# A minibinder against a VTC domain-containing protein

The starting design was an 85-residue minibinder that sat against its target, a VTC domain-containing protein, using three helices and an acidic loop.

Target sequence: MNEKGRHEHKIYVNTSDFMQLSAKLKYIAKPDENVLEDGGYKIRSLYFDNYTDKAVVEKLSGQSKREKFRLRYYNDDTSFIRLERKSKANRLCYKESAVITAEQCESLLLGNYDCLKLPDSPLLMELYTKIRYQNLRPKNIVDYRREAYTYHAGNVRITFDSNIRTSNSVVGFLNPALTTIPAANAIIMEIKYDGFLPDIIRDILQIGSRNQTEFSKYVVARLV

Starting binder: GETPAEMLERLLRARARRIARAQGDESPANFQRLLAALRRRAARRAKVLLTVFEEVFDDDSDDDGGDNGPFGPILDFMRRVIAAN

Predicted complex (target, then binder):
């Protein structure tokens, strides 16, 4: 795990900005090597949680030390599913991942967790323990489409996450025909880079403060 | 300026008044009933939206800030809406 040398910015963009930015990036950058023919890829994530309204209140107090587990796969390709854990302690963020088979995932979704009890796979064993003794459960699925671009100078990677959809029917996680509903129509741009950011890409970042205000208005509008 | 909490309250009150007028019942009791219902709906919507954005904003990046950067305050706003209802 290498936590140094990469800068990251996340920016809310409206649809008009997204269209302009993606058009510019197609001229000056290369699509990520993992994109499909349409220039993007689908991400399906299943999130584990034992959250209650009490857990939300605890996070407001600033005392949250909660770990997050997710299953994730790309482009409906269930031959490669990753179990990921993100944790935060003392202002440090830790991330671990392991491969889980479709068969293990299917058993898990049907409530049979014994397939995770694998001492030589520490992360899978940890998930098993959390399910058995801390009541961790699959909670929801989030689908979104990611478009990704790379730029050689500065080792820049830019992604747009859009078409965010959700389902509470977690048993269908491996089913490409799972019915999902729109969860948000926001588009989130992420910019990662080493050491420096080329001037042309820096101009894209100049919209960040304006987009912060737009995001606040977007959120409030969704709650009315 | 107006904070997100102030904006939400202003807009919910405006919507409650519009609904009360459309119902033909602009009594204070009906207004308060409508406002309470709209606040509960806002909390439900905030739960859904927060879940999605915590996943999207809980990036792999280990920024020294330890929060979601410029979006931390709006996420906390949604948490407060949930906690109040």
């Amino acid at each position: 795990m290498n936590e140094k040398g990469r800068h990251e910015h996340k920016i809310y963009v409206n649809t008009s900005d997204f269209m302009q930015l993606s058009a510019k990036l197609k001229y000056i950058a290369k699509p990520d090597e993992n994109v499909l023919e349409d220039g993007g890829y689908k991400i399906r994530s299943l999130y584990f949680d034992n959250y209650t309204d009490k857990a939300v209140v605890e996070k407001l107090s600033g005392q949250s030390k909660r770990e997050k587990f997710r299953l994730r796969y790309y482009n409906d390709d269930t031959s490669f599913i990753r179990l990921e854990r993100k944790s935060k302690a003392n202002r440090l963020c830790y991330k671990e991942s392991a491969v889980i088979t479709a068969e293990q995932c299917e058993s898990l979704l049907l409530g049979n967790y014994d397939c995770l009890k694998l001492p030589d796979s520490p992360l899978l064993m940890e998930l098993y323990t959390k399910i058995r003794y801390q009541n961790l459960r699959p909670k929801n699925i989030v689908d979104y489409r990611r478009e990704a671009y790379t730029y050689h100078a500065g080792n820049v990677r830019i992604t747009f996450d859009s078409n965010i959809r959700t389902s509470n029917s977690v048993v269908g996680f491996l089913n490409p025909a799972l019915t999902t509903i729109p969860a948000a129509n926001a588009i989130i741009m992420e910019i990662k880079y080493d050491g420096f950011l080329p001037d042309i890409i820096r101009d894209i970042l100049q919209i960040g403060s304006r987009n912060q205000t737009e995001f606040s208005k977007y959120v409030v509008a969704r709650l009315v | 300026g107006e904070t997100p909490a102030e904006m939400l309250e202003r807009l919910l009150r405006a919507r409650a008044r519009r609904i009360a007028r459309a119902q033909g019942d602009e009594s204070p009791a009906n207004f308060q009933r409508l406002l309470a219902a709209l606040r509960r709906r806002a909390a439900r919507r905030a739960k859904v939206l927060l879940t999605v954005f915590e996943e999207v904003f809980d990036d792999d990046s280990d920024d020294d800030g330890g929060d979601n950067g410029p979006f931390g305050p709006i996420l906390d706003f949604m948490r407060r809406v949930i906690a109040a209802n």

All three binder helices gathered around the target's largely hydrophobic C-terminal stretch, Phe215 to Val224. Helix 2 also reached across the target's strands, the following loop lay among basic target side chains, and helix 3 touched a second target helix at Val56, Lys59 and Leu60. All structures and outcomes here were computed, so experiments might tell a different story.

## Around the target's C-terminal helix

The variant A42Y+R45K+I74V was predicted to weaken binding greatly. Binder Tyr42 and Lys45 still lay against target Leu223, and Val74 kept the isoleucine's partners, target Phe215, Ser216 and Val219. Target Val224 lost binder Leu12 but gained a hydrogen bond from Arg15. These modest changes did not explain so large a loss, and the start remained the parent sequence.

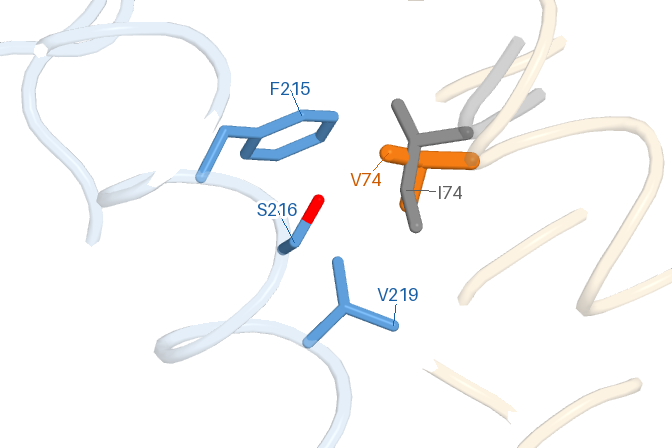
I74V is shown with the old side chain in gray, the new one in orange, and target Phe215, Ser216 and Val219 in blue. These views use one predicted model apiece and draw its polar contacts as dashes; a bond that most other predictions lack is treated as absent in the text.

R41E+V81F+A83S left predicted binding about the same and was not kept. Binder Arg41's hydrogen bond to the target Val224 backbone disappeared, as did glancing contacts from positions 81 and 83 and some of binder Phe77's packing. That hydrogen bond appeared dispensable.

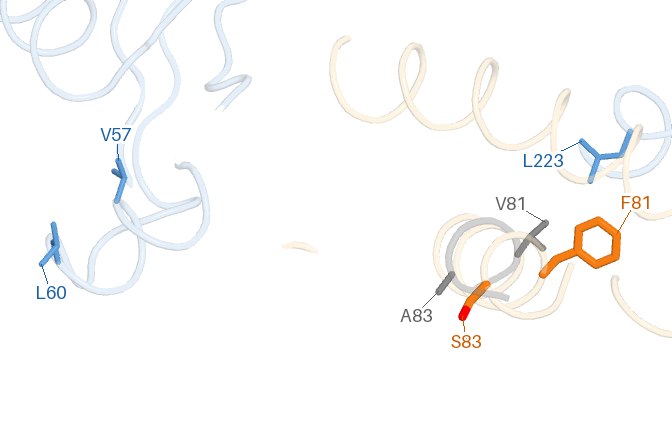
A83S and V81F are shown with target Val57, Leu60 and Leu223.

## The target's strands and flanking helices

By the model, M7E+E55D was about as likely to bind as the parent sequence, which stayed in place. Binder Glu7 replaced methionine's packing against target Lys217 with a salt bridge, while Asp55 stayed on target Tyr47 and added a bridge to Lys68. The new charge pairs may only have repaid the cost of shedding water.

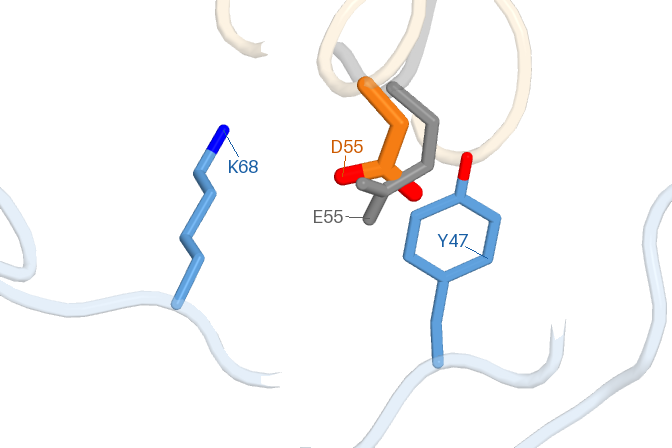
E55D is shown with target Tyr47 and Lys68.

R41Y+F57Y+V81M also made little difference to predicted binding and was set aside. Binder Tyr57 kept the phenylalanine's contact with target Ile188, lost Phe215 and made a backbone hydrogen bond with Lys10. Binder Met81 settled against target Leu223, while Tyr41 gave up the bond to Val224. Gains and losses may have cancelled.

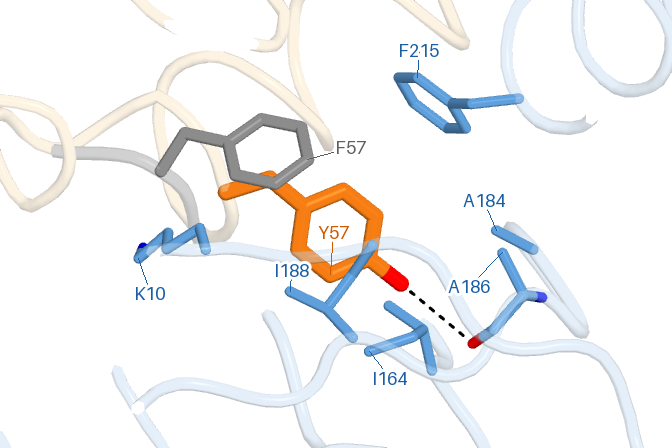
F57Y is shown among target residues including Lys10, Ile188 and Phe215.

With K47A+E54D+R79E, predicted binding held level despite a shifted pose, and the parent sequence was retained. Binder Ala47 lost the salt bridge to target Asp53, and position 54 switched from target Lys59 to Lys68. Binder Glu79 removed a positive charge near target Lys59 but surrendered arginine's packing there, possibly an even trade.

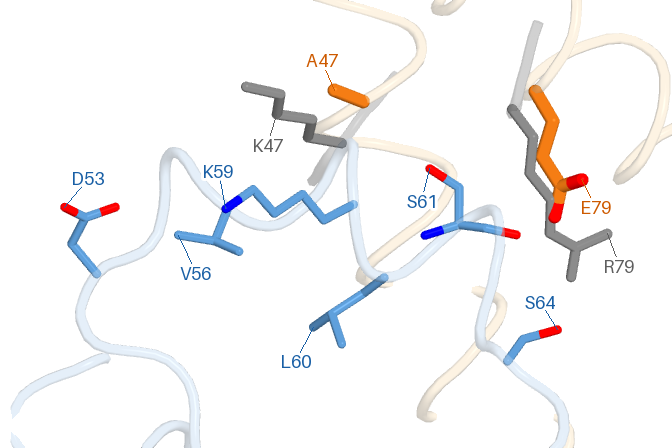
R79E and K47A are shown with target residues including Asp53, Lys59 and Ser61.

V52N+I82N was much less likely to bind, by the model, and was dropped. Binder Val52 had rested on target Ile164 and Ala183, and binder Ile82 on target Val56. Asn52 only grazed its neighbours, and Asn82 made no lasting contact. Polar amides probably suited these hydrophobic patches poorly, though neither edit was tested alone.

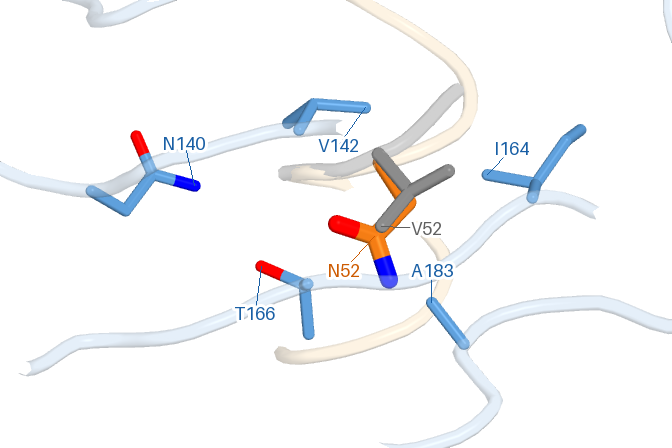
V52N is shown with target Asn140, Val142, Ile164, Thr166 and Ala183.

A large predicted weakening also ruled out R45K+A46I+D58T. Binder Asp58 had formed a salt bridge with target Lys68 and a backbone hydrogen bond with Lys86, whereas neutral Thr58 merely brushed nearby lysines. Binder positions 45 and 46 kept their partners. The lost charge was a plausible cause, but R45K had now appeared in two sharply weakened variants and could not be cleared.

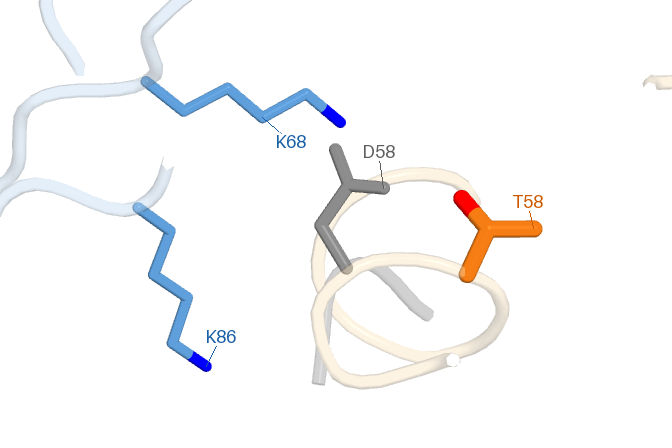
D58T is shown with target Lys68 and Lys86.

## Packing along the binder's helices

L11N+L49Y+F71I was predicted to bind about as well as the parent sequence and was not adopted. Binder Ile71 retained target Lys10 and Phe215 but lacked the phenylalanine's reach to Ile11 and Tyr12. Binder Tyr49 exchanged target Val219 for Ala184 and added a hydrogen bond to Arg222, perhaps compensating. Asn11 stayed against target Val224.

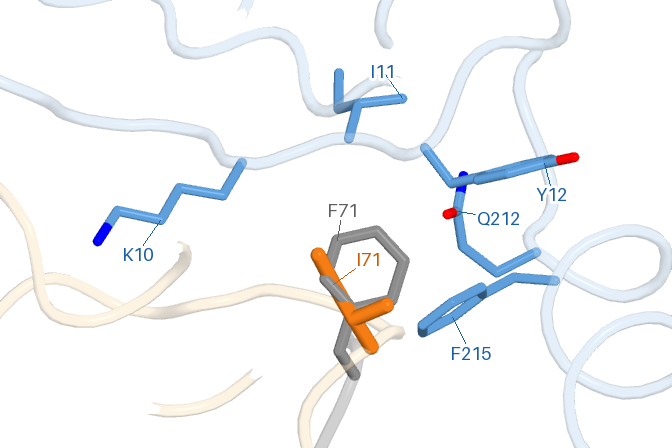
F71I is shown with target Lys10, Ile11, Tyr12, Gln212 and Phe215.

The model rated L49I+V81K less likely to bind, so it was discarded. Binder Ile49 kept target Arg222 but lost Val219, and Lys81 lost valine's light touch on target Leu223. Both contacts had vanished harmlessly in other variants, so they explained little. Isoleucine's branching near the helix backbone, or the added charge, may have mattered more.

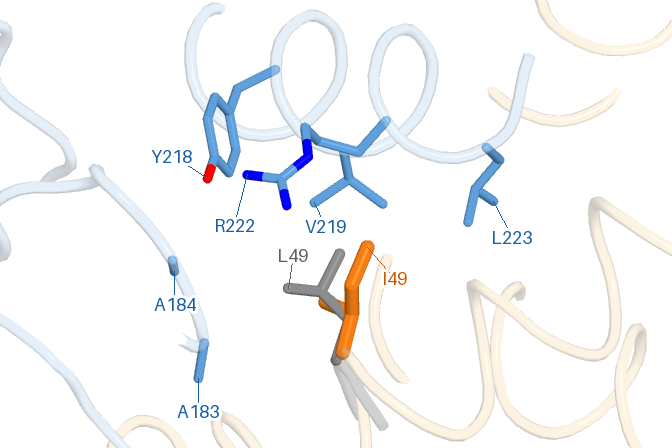
L49I is shown with target residues including Tyr218, Val219 and Arg222.

Predicted binding was essentially unchanged by L8I+A42M, and the parent sequence stood. Binder position 8 kept target Val220 and traded Leu223 for Val224, while Met42 lay on target Leu223 as alanine had. Position 42 apparently had room for a longer, flexible side chain.

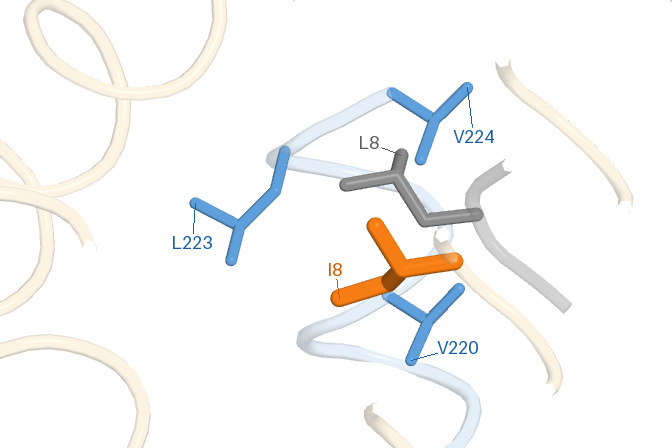
L8I is shown with target Val220, Leu223 and Val224.

## The tip of helix 2 and the acidic loop

E55A+R79L was predicted to strengthen binding and became the parent sequence. Binder Ala55 kept the glutamate's contact with target Tyr47 and added Val142, while binder Val56 gained target Asp161 and Ile164. The smaller side chain may have let helix 2 settle closer to the strands. Binder Leu79 retained only target Leu60 but removed the like charge near Lys59, so either edit could have contributed.

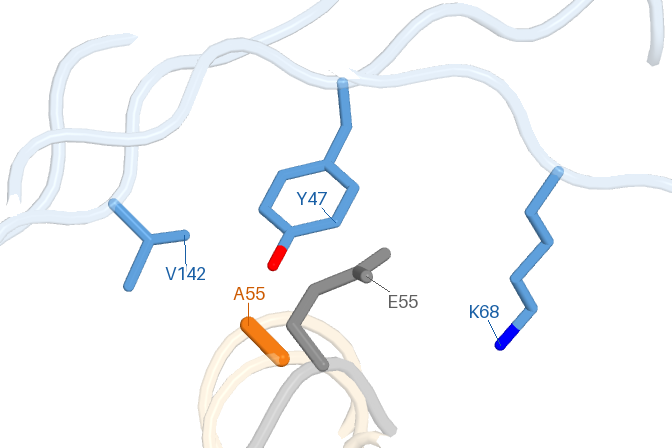
E55A is shown with target Tyr47, Lys68 and Val142.

On this new background, R41V+A55L was less likely to bind, by the model, and was rejected. The pose shifted, Leu55 left target Tyr47 and Val142, and binder Val56 lost its new contacts. Val41 lacked the bond to target Val224, but that loss had been tolerated before, making leucine's bulk the likelier cause.

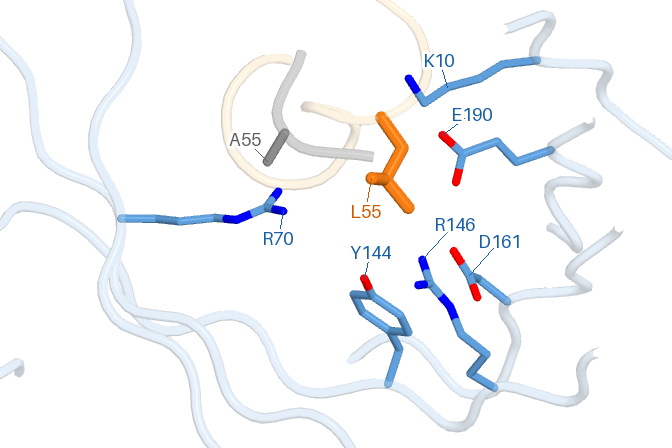
A55L is shown with the old binder laid onto the new pose, among target residues including Lys10, Arg70, Tyr144 and Asp161.

D60S+I74T+L79R was more likely to bind, by the model, and was carried forward. Binder Ser60 exchanged aspartate's salt bridge to target Arg70 for packing and a hydrogen bond with Lys10. Thr74 kept isoleucine's target partners, and the restored Arg79 lay against target Lys59. No edit could be credited alone, although improvement alongside this reversion suggested that Leu79 had not been essential.

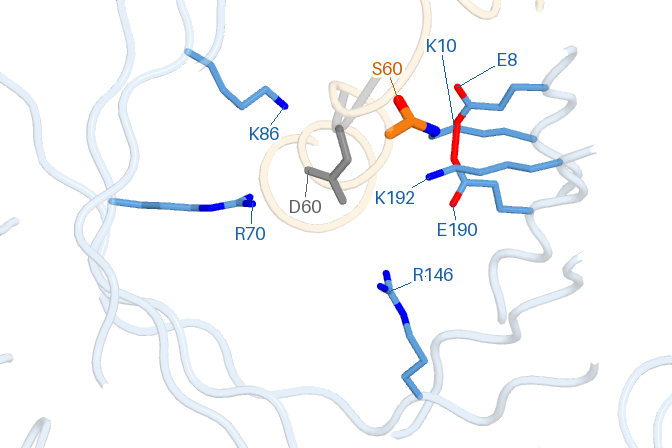
D60S is shown with target residues including Lys10, Arg70 and Lys86.

The single edit D59I weakened predicted binding and was not retained. Binder Asp59 had formed salt bridges with target Arg70, Arg72 and Arg146 and a hydrogen bond with Tyr144. Isoleucine could make none of these and only skimmed target Lys68 and Lys88 in a shifted pose. The carboxylate probably anchored the loop in this basic pocket, despite nearby target Asp161.

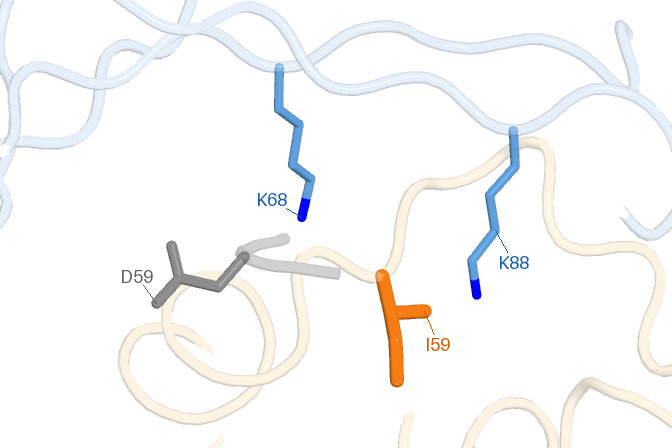
D59I is shown with target Lys68 and Lys88, the old binder laid onto the new pose.

## Helix 3 and its neighbours

F77R made the design less likely to bind, by the model, and Phe77 stayed. Its ring had covered target Val219, Val220 and Leu223, whereas arginine found no stable partner. Binder Ser60 also lost its hydrogen bond to target Lys10. A charged side chain seemed a poor match for the hydrophobic face of the target helix.

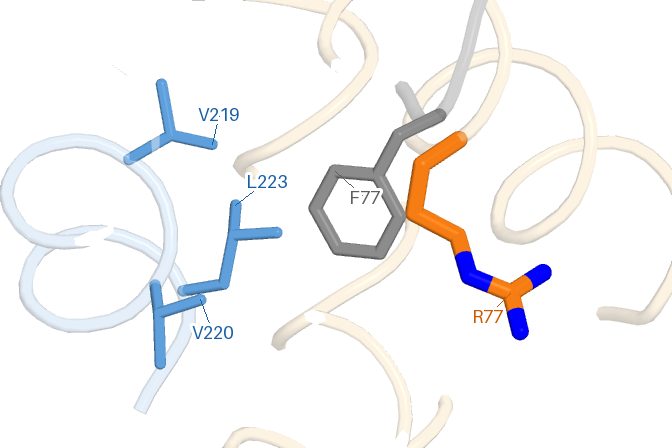
F77R is shown with target Val219, Val220 and Leu223.

D76Q was predicted to strengthen binding and entered the parent sequence. Binder Asp76 had made no lasting target contact, but Gln76 hydrogen-bonded to the backbone of target Lys59, plausibly because glutamine is longer and can donate a hydrogen bond. The binder loop also rearranged, with Asp58 moving its salt bridge from target Lys68 to Arg70 and Asp63 engaging target Lys10 and Lys86.

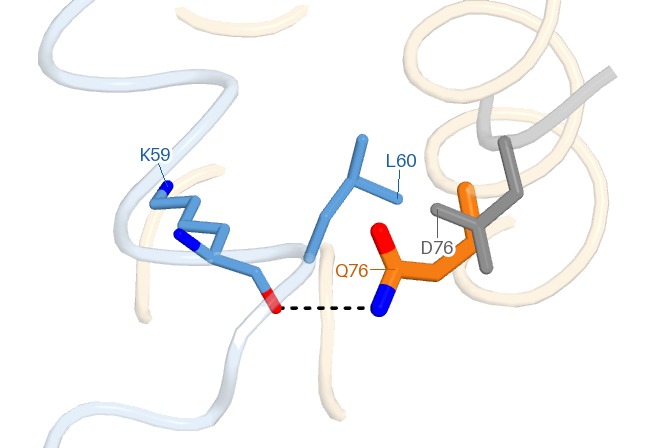
D76Q is shown with target Lys59 and Leu60.

## The whole interface

The best design carried E55A+D60S+I74T+D76Q relative to the start. By the model it was far more likely to bind than the starting design, and its interface was predicted with confidence.

Final binder: GETPAEMLERLLRARARRIARAQGDESPANFQRLLAALRRRAARRAKVLLTVFEAVFDDSSDDDGGDNGPFGPTLQFMRRVIAAN

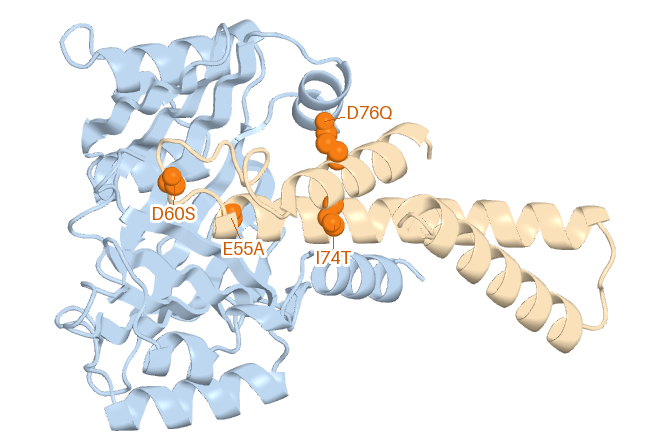
The final complex is shown with the target in pale blue, the binder in pale orange, and side chains that differ from the start as orange spheres.

The predictions favored hydrophobic cover for the target's C-terminal helix, most clearly from binder Phe77. Binder Leu8, Leu49, Phe53, Phe57 and Phe71 also lined that helix, and several of these tolerated related side chains. Nonpolar residues at binder positions 52 and 82 were favored as a pair, and a small alanine at 55 appeared to suit the target's strands.

Among polar contacts, the predictions favored binder Asp59 facing the target's arginines, probably an acid at 58 as well, and glutamine at 76 within reach of the target backbone. Binder Ser60 and Thr74 were supported only as part of a group, and extra salt bridges did not reliably help. The clearest things to avoid were a hydrophobic replacement for binder Asp59 and a positive charge in place of Phe77. Grouped edits also cautioned against asparagines at 52 and 82, leucine at 55 and, less certainly, lysine at 45.